Side-chain changes in a minibinder against a nitrous oxide reductase accessory protein

The target is a nitrous oxide reductase accessory protein from Neisseriaceae, possibly a single domain of it. Its site is built mostly from loops, with a few helical residues, and the binder is an 81-residue minibinder that meets it with two helices. All structures and binding effects described here come from computation rather than experiment.

Target sequence: MKKYIASIVITLALAACGQTATSAPAELPKAQVITEHSKGYYCTMNLAEHNGPKAQIFLDSKPNEPLWFSTVTQIFGFVQHPGEPKDIAAIYVSDMGAVADWNTPNSDVWIDAKTAYYVIDSQFVGGMGIADALPFADASKAQAYAQQHGGKVVTFDTMPESYIYK

Starting binder sequence: SMLEDMIEVIEMMIKADRSEMKVVVKKLKKLFRMQQKYGNPDNINTMIETLERRMIELILSIIDLKALLRKVKKEYAASQQ

Binder helix 1 lies along the target loops spanning Tyr41 to Met45 and Val125 to Ile130. Helix 2 shares these loops and also reaches target Gln74, His81 to Glu84, Tyr165 and Lys166. Each variant is made from the running best, initially the starting binder, and compared with it.

The first variant, D64E, lengthens a helix 2 aspartate that only grazes target His81. Computed binding is essentially unchanged, and Asp64 stays. The glutamate packs against His81 and hydrogen bonds to it, but the cost of ordering a longer side chain may offset the gain.

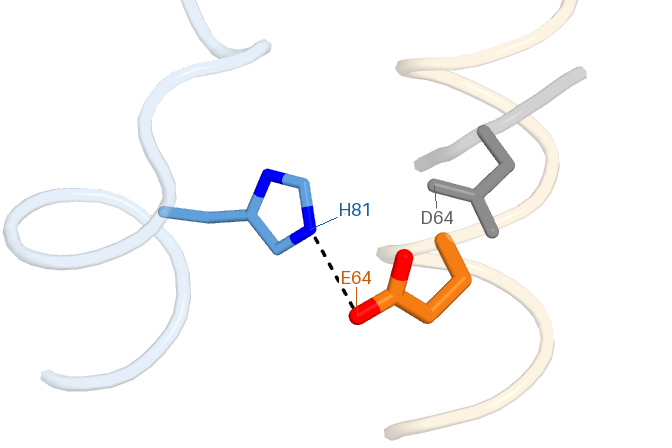
D64E beside target His81, with the old side chain in gray, the new one in orange and target residues in blue. These views use one predicted model apiece and draw its polar contacts as dashes; the text goes by what most predictions agree on, which may be fewer bonds.

On helix 1, K22L replaces a lysine that rests against target Met45. The variant scores level with the running best and is set aside. Leucine keeps the contact, suggesting that the hydrocarbon stem of lysine already provides what the methionine needs.

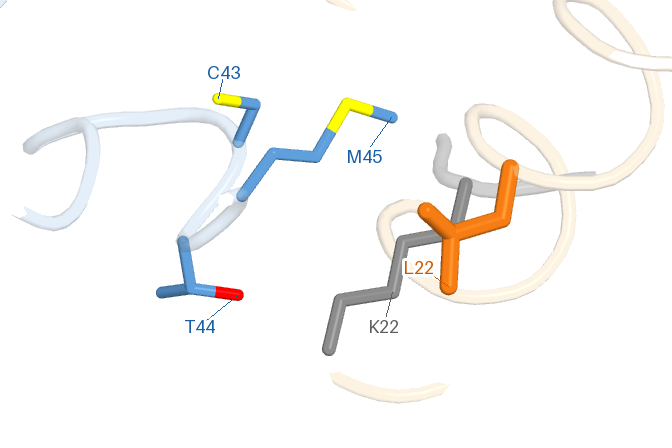
K22L with target Cys43, Thr44 and Met45.

I56H puts an imidazole ring in place of a helix 2 isoleucine that touches target Tyr165 and Lys166. The predicted effect is neutral, so Ile56 remains. Histidine retains only the Lys166 contact, which implies that packing against Tyr165 from this position contributes little.

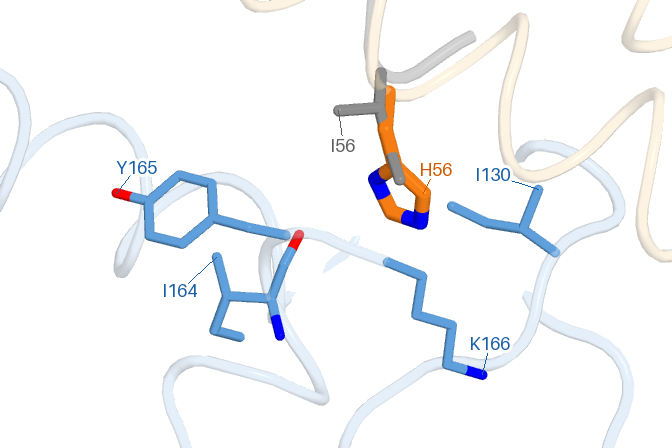
I56H with target Ile130, Ile164, Tyr165 and Lys166.

Binder Arg53, on helix 2, has only a glancing contact with target Lys166, and R53Y makes it aromatic. Predicted affinity holds steady, and the change is not kept. Tyrosine is just as marginal a neighbor of Lys166, so the position is probably too peripheral for its charge to matter.

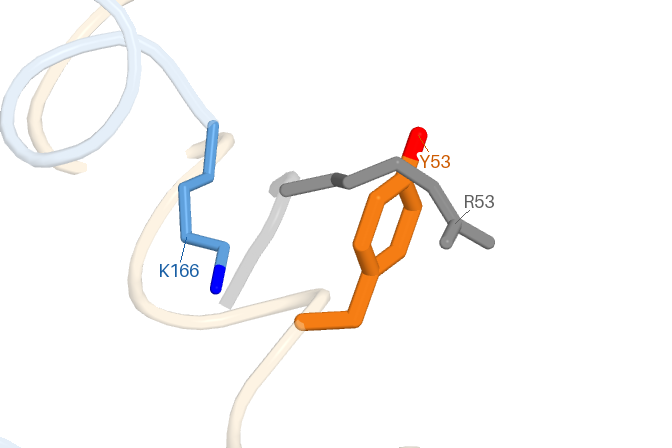
R53Y near target Lys166.

I63E introduces an acid where a helix 2 isoleucine sits among target Tyr42, His81 and Glu84. Computed binding goes down sharply, and Ile63 is retained. The variant cannot be placed reliably on the target, leaving its contacts unknown. A plausible cause is the loss of nonpolar packing combined with a partly buried negative charge close to Glu84.

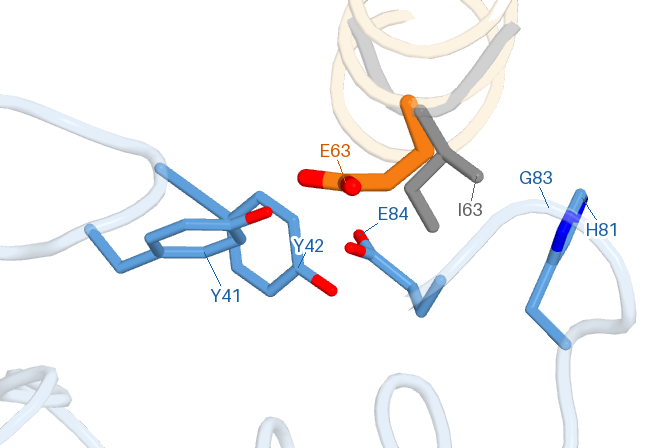
I63E laid onto the earlier design's pose, with target Tyr42, His81 and Glu84.

K22I offers target Met45 a β-branched side chain instead of the binder lysine that lies against it. The variant scores about the same as the running best, which keeps Lys22. Isoleucine also contacts Met45, and the similar results for three side chains suggest that a modest aliphatic surface suffices here.

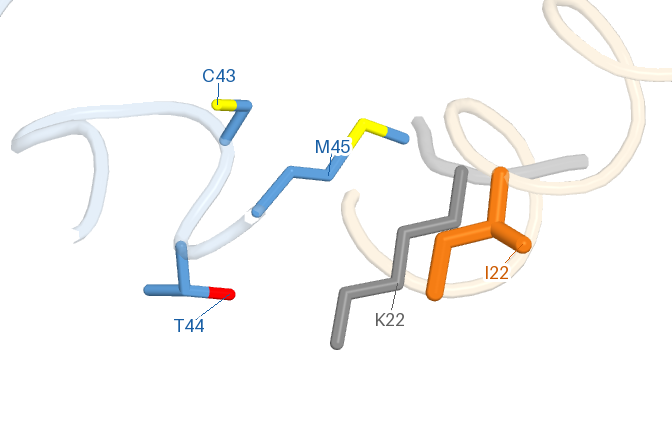
K22I with target Cys43, Thr44 and Met45.

The neighboring change M21I shortens and branches a helix 1 methionine that contacts target Cys43. Predicted affinity hardly moves, and Met21 stays. Isoleucine still reaches Cys43, apparently serving as a nonpolar substitute of similar volume.

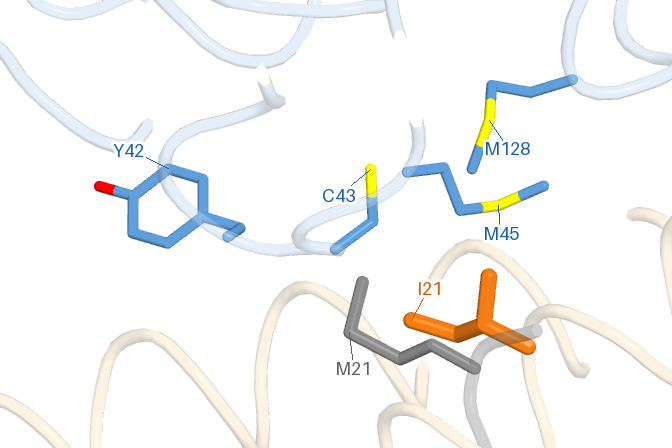
M21I with target Tyr42, Cys43, Met45 and Met128.

I62V removes one carbon from a helix 2 isoleucine that leans on target Tyr42. The variant is predicted to bind more tightly and becomes the running best. Valine touches the same tyrosine, so the contacts alone do not explain the gain, although a shorter side chain might let the helix settle more comfortably against the ring.

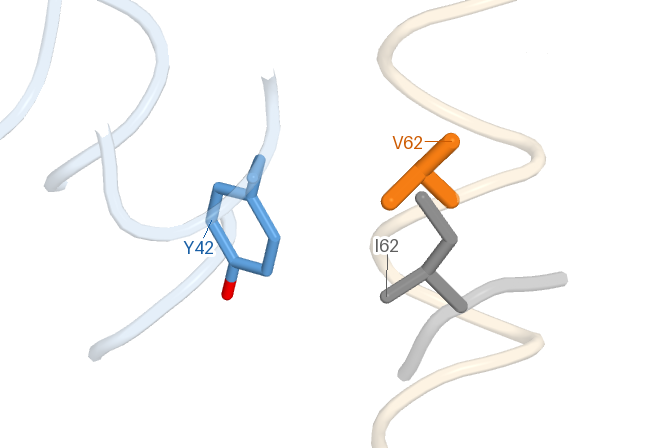
I62V beside target Tyr42.

V62D then exchanges that valine, still against target Tyr42, for a charged residue of similar size. Predicted affinity falls steeply, and Val62 is carried forward. Aspartate remains in contact with Tyr42, but binder Arg18 loses its hydrogen bonds to the backbone of target Tyr41 and Tyr42, and binder Ile59 parts from target Gln74. A carboxylate is probably costly to shield from water beside the ring, and the disturbance seems to reach both helices.

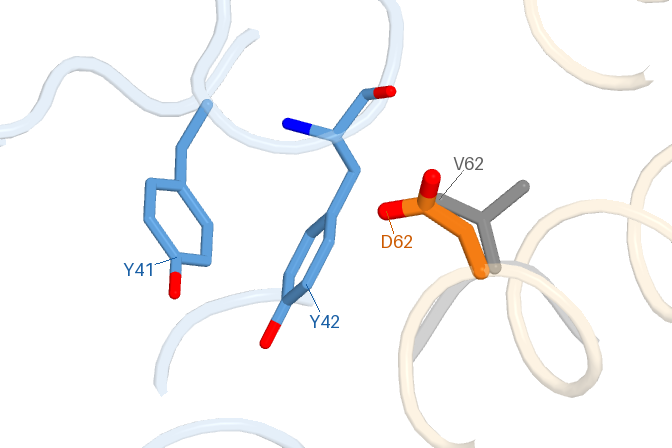
V62D with target Tyr41 and Tyr42.

In the running best, binder Met21 touches target Cys43 and Met128, and M21F replaces it with a rigid ring. The predicted effect is strongly negative, so the methionine remains. Phenylalanine adds target Met45 to these partners, and new contacts elsewhere include a salt bridge from binder Glu52 to target Lys166. However, binder Met55, Lys66 and Arg70 lose their respective contacts with target Met128, Tyr42 and Tyr41. Since isoleucine is tolerated, the likely problem is bulk that shifts the binder on the site.

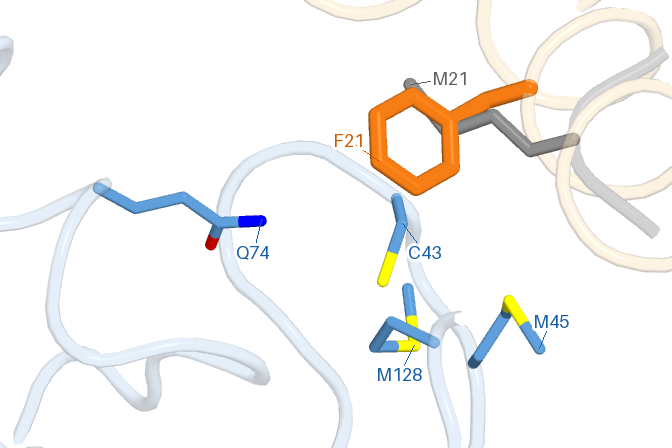
M21F with target Cys43, Met45, Gln74 and Met128.

M55K places a charge on helix 2 where methionine lies against target Met128 and Ile130. This variant scores far below the running best and is dropped. Lysine keeps Met128 but loses Ile130, and binder Ile59 and Lys66 separate from target Gln74 and Tyr42, respectively. Its ammonium group is presumably a poor match for this hydrophobic patch.

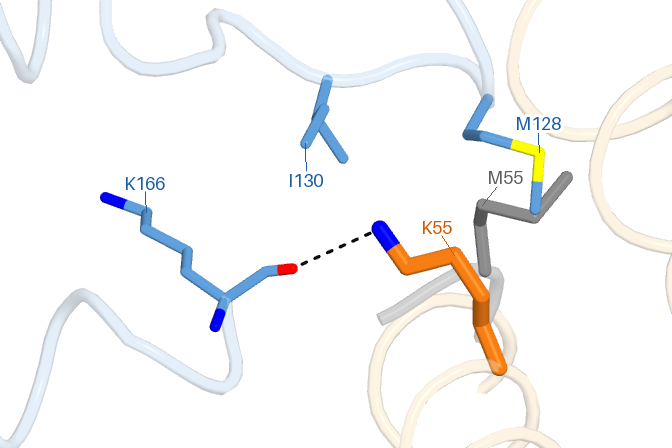
M55K with target Met128, Ile130 and Lys166.

One turn along, I59A cuts back to a methyl group the isoleucine that contacts target Gln74. Computed binding goes down by a wide margin, and Ile59 stays. No dependable bound arrangement emerges for the variant. Because the position lies between binder Met55 and Ile63, alanine may leave a cavity in the middle of the nonpolar face.

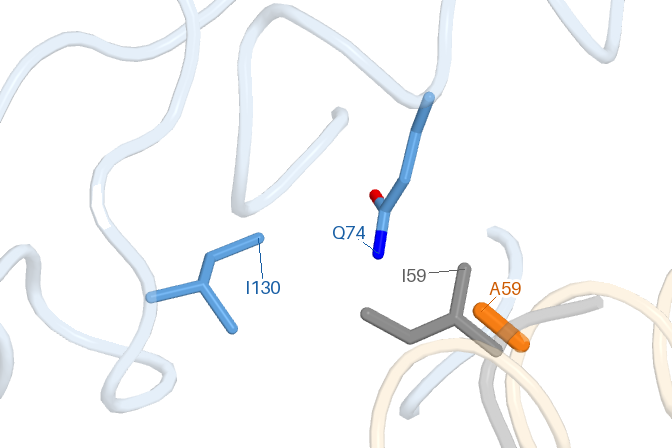
I59A with target Gln74 and Ile130.

A67R substitutes a long, charged side chain for a helix 2 alanine tucked against target His81 and Gly83. The variant is predicted to bind much more weakly and is not kept. Arginine touches only Gly83. Although some contacts form elsewhere, binder Val62 and Lys66 leave target Tyr42, and binder Arg70 loses its hydrogen bond to target Tyr41. There is probably too little room for arginine without displacing this end of the helix.

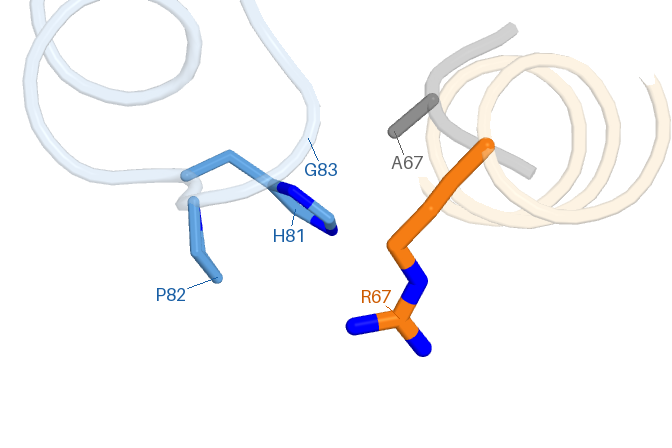
A67R with target His81, Pro82 and Gly83.

R18Q alters a helix 1 arginine that hydrogen bonds to the backbone of target Tyr41 and Tyr42 and touches Cys43 and Thr44. Predicted affinity rises, and Gln18 joins Val62 in the running best. Glutamine keeps the Tyr42 backbone bond and the Thr44 contact. Elsewhere, binder Lys29 gains a hydrogen bond to the backbone of target Glu49 and binder Glu52 meets target Ile130, while binder Ile59 leaves target Gln74. A shorter, neutral donor may satisfy the loop at a lower cost in desolvation and flexibility.

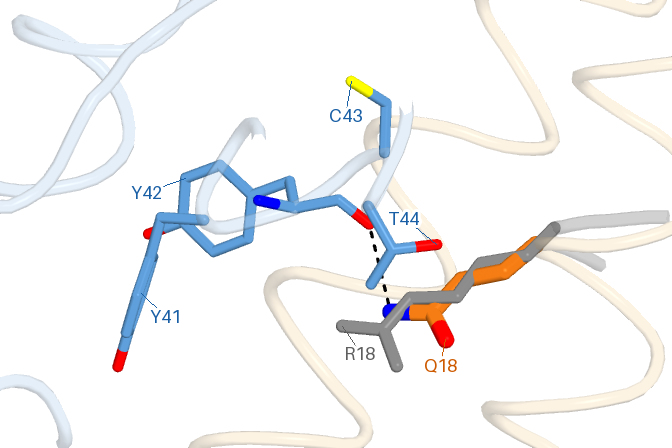
R18Q with target Tyr41, Tyr42, Cys43 and Thr44.

F32L removes the aromatic ring with which helix 1 covers target Val125 and Gly129. Computed binding stays about where it was, and Phe32 is retained. Leucine reaches only Val125, so the Gly129 contact appears dispensable at this position.

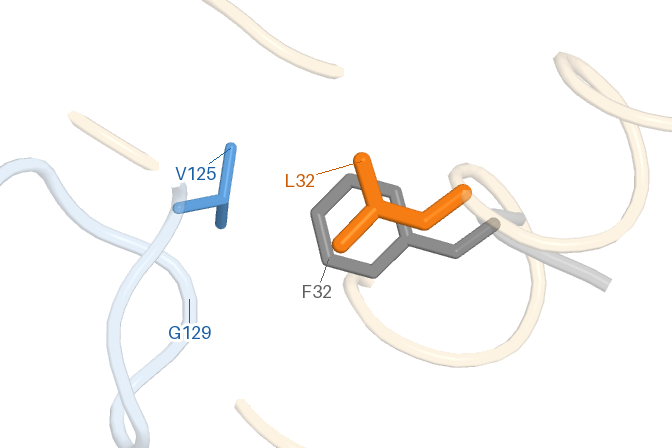
F32L with target Val125 and Gly129.

K29N shortens the helix 1 lysine that now bonds to the backbone of target Glu49. The predicted effect is negligible, and Lys29 remains. Asparagine makes no lasting contact with the target, which suggests that the lysine's hydrogen bond is worth little and is unlikely to account for the benefit of R18Q.

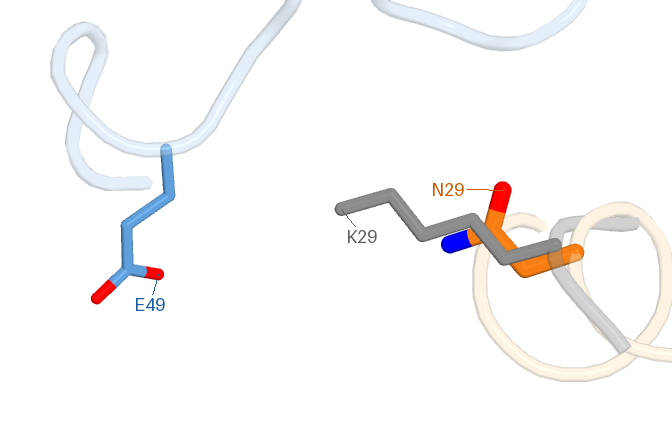
K29N near target Glu49.

R70W replaces a helix 2 arginine that hydrogen bonds to target Tyr41 and the Gly83 backbone, forms a salt bridge with Glu84 and rests on Pro85. The variant scores below the running best, so Arg70 stays. Tryptophan merely brushes Gly83. The loss probably reflects the inability of a rigid, neutral indole to reproduce the charge pairing and hydrogen bonds of a guanidinium group.

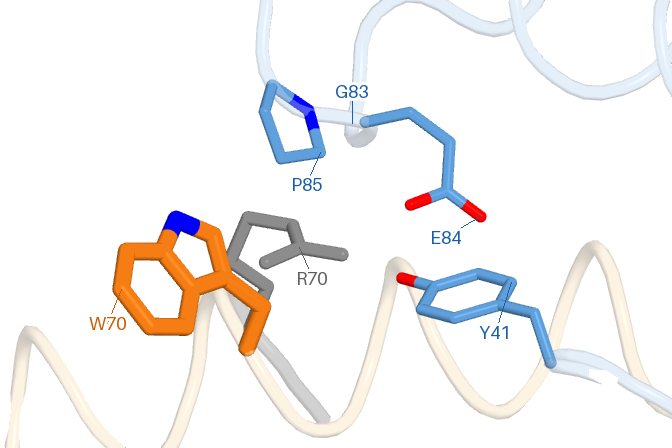
R70W with target Tyr41, Gly83, Glu84 and Pro85.

V25L enlarges a helix 1 valine that sits against target Met45 and Met128. Computed binding goes up, and the change is kept. Leucine contacts the same methionines, while binder Lys29 loses its bond to the target Glu49 backbone. The extra carbon may fill the space between the flexible methionines more fully, and leucine's greater helix propensity could also help.

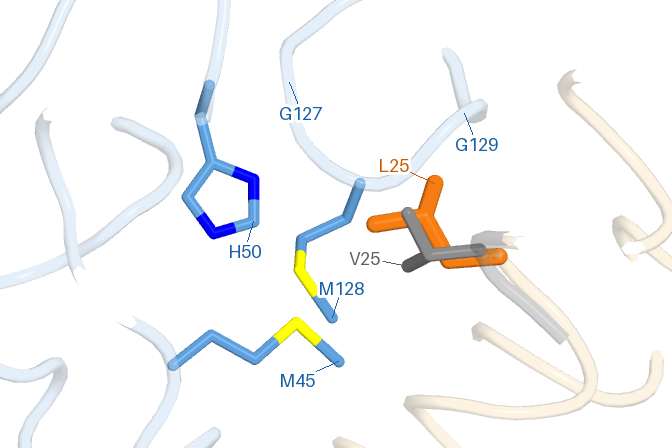
V25L with target Met45, His50, Gly127, Met128 and Gly129.

The best design overall is R18Q/V25L/I62V. It is predicted to bind far more tightly than the starting binder, and its interface is modelled with confidence.

Final binder sequence: SMLEDMIEVIEMMIKADQSEMKVVLKKLKKLFRMQQKYGNPDNINTMIETLERRMIELILSVIDLKALLRKVKKEYAASQQ

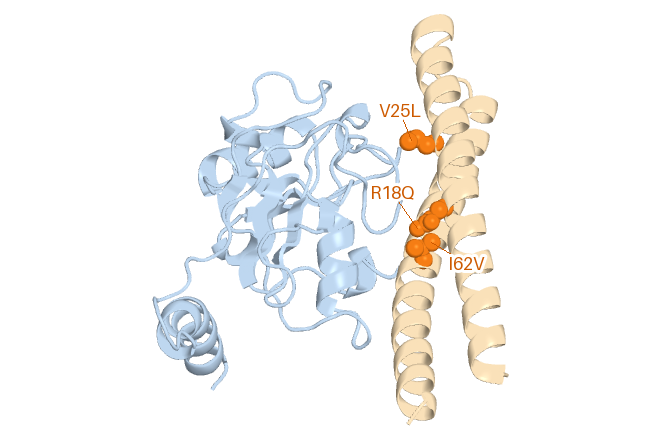
The final complex, with the target in pale blue, the binder in pale orange and the side chains changed by R18Q/V25L/I62V as orange spheres.

Taken together, the predictions favor a closely fitted nonpolar face with polar anchors beside it. On binder helix 2, Met55 and Ile59 cover the target's Met128 and Ile130 patch, Val62 and Ile63 meet target Tyr42, and the small Ala67 fits against target His81 and Gly83. On helix 1, they favor a medium-sized hydrophobic residue at position 21 and leucine over valine at 25. The preferred anchors are binder Gln18, bonded to the target Tyr42 backbone, and binder Arg70, which links target Tyr41, Gly83 and Glu84.

The predictions disfavor charge at binder positions 55, 62 and 63, truncation at 59, added bulk at 21 or 67, and an aromatic replacement for Arg70. Binder positions 22, 29, 32, 53, 56 and 64 tolerate the changes tried without benefiting from them. Against this target, side-chain size and polarity at the closely packed positions appear to matter more than extra contacts at the margins.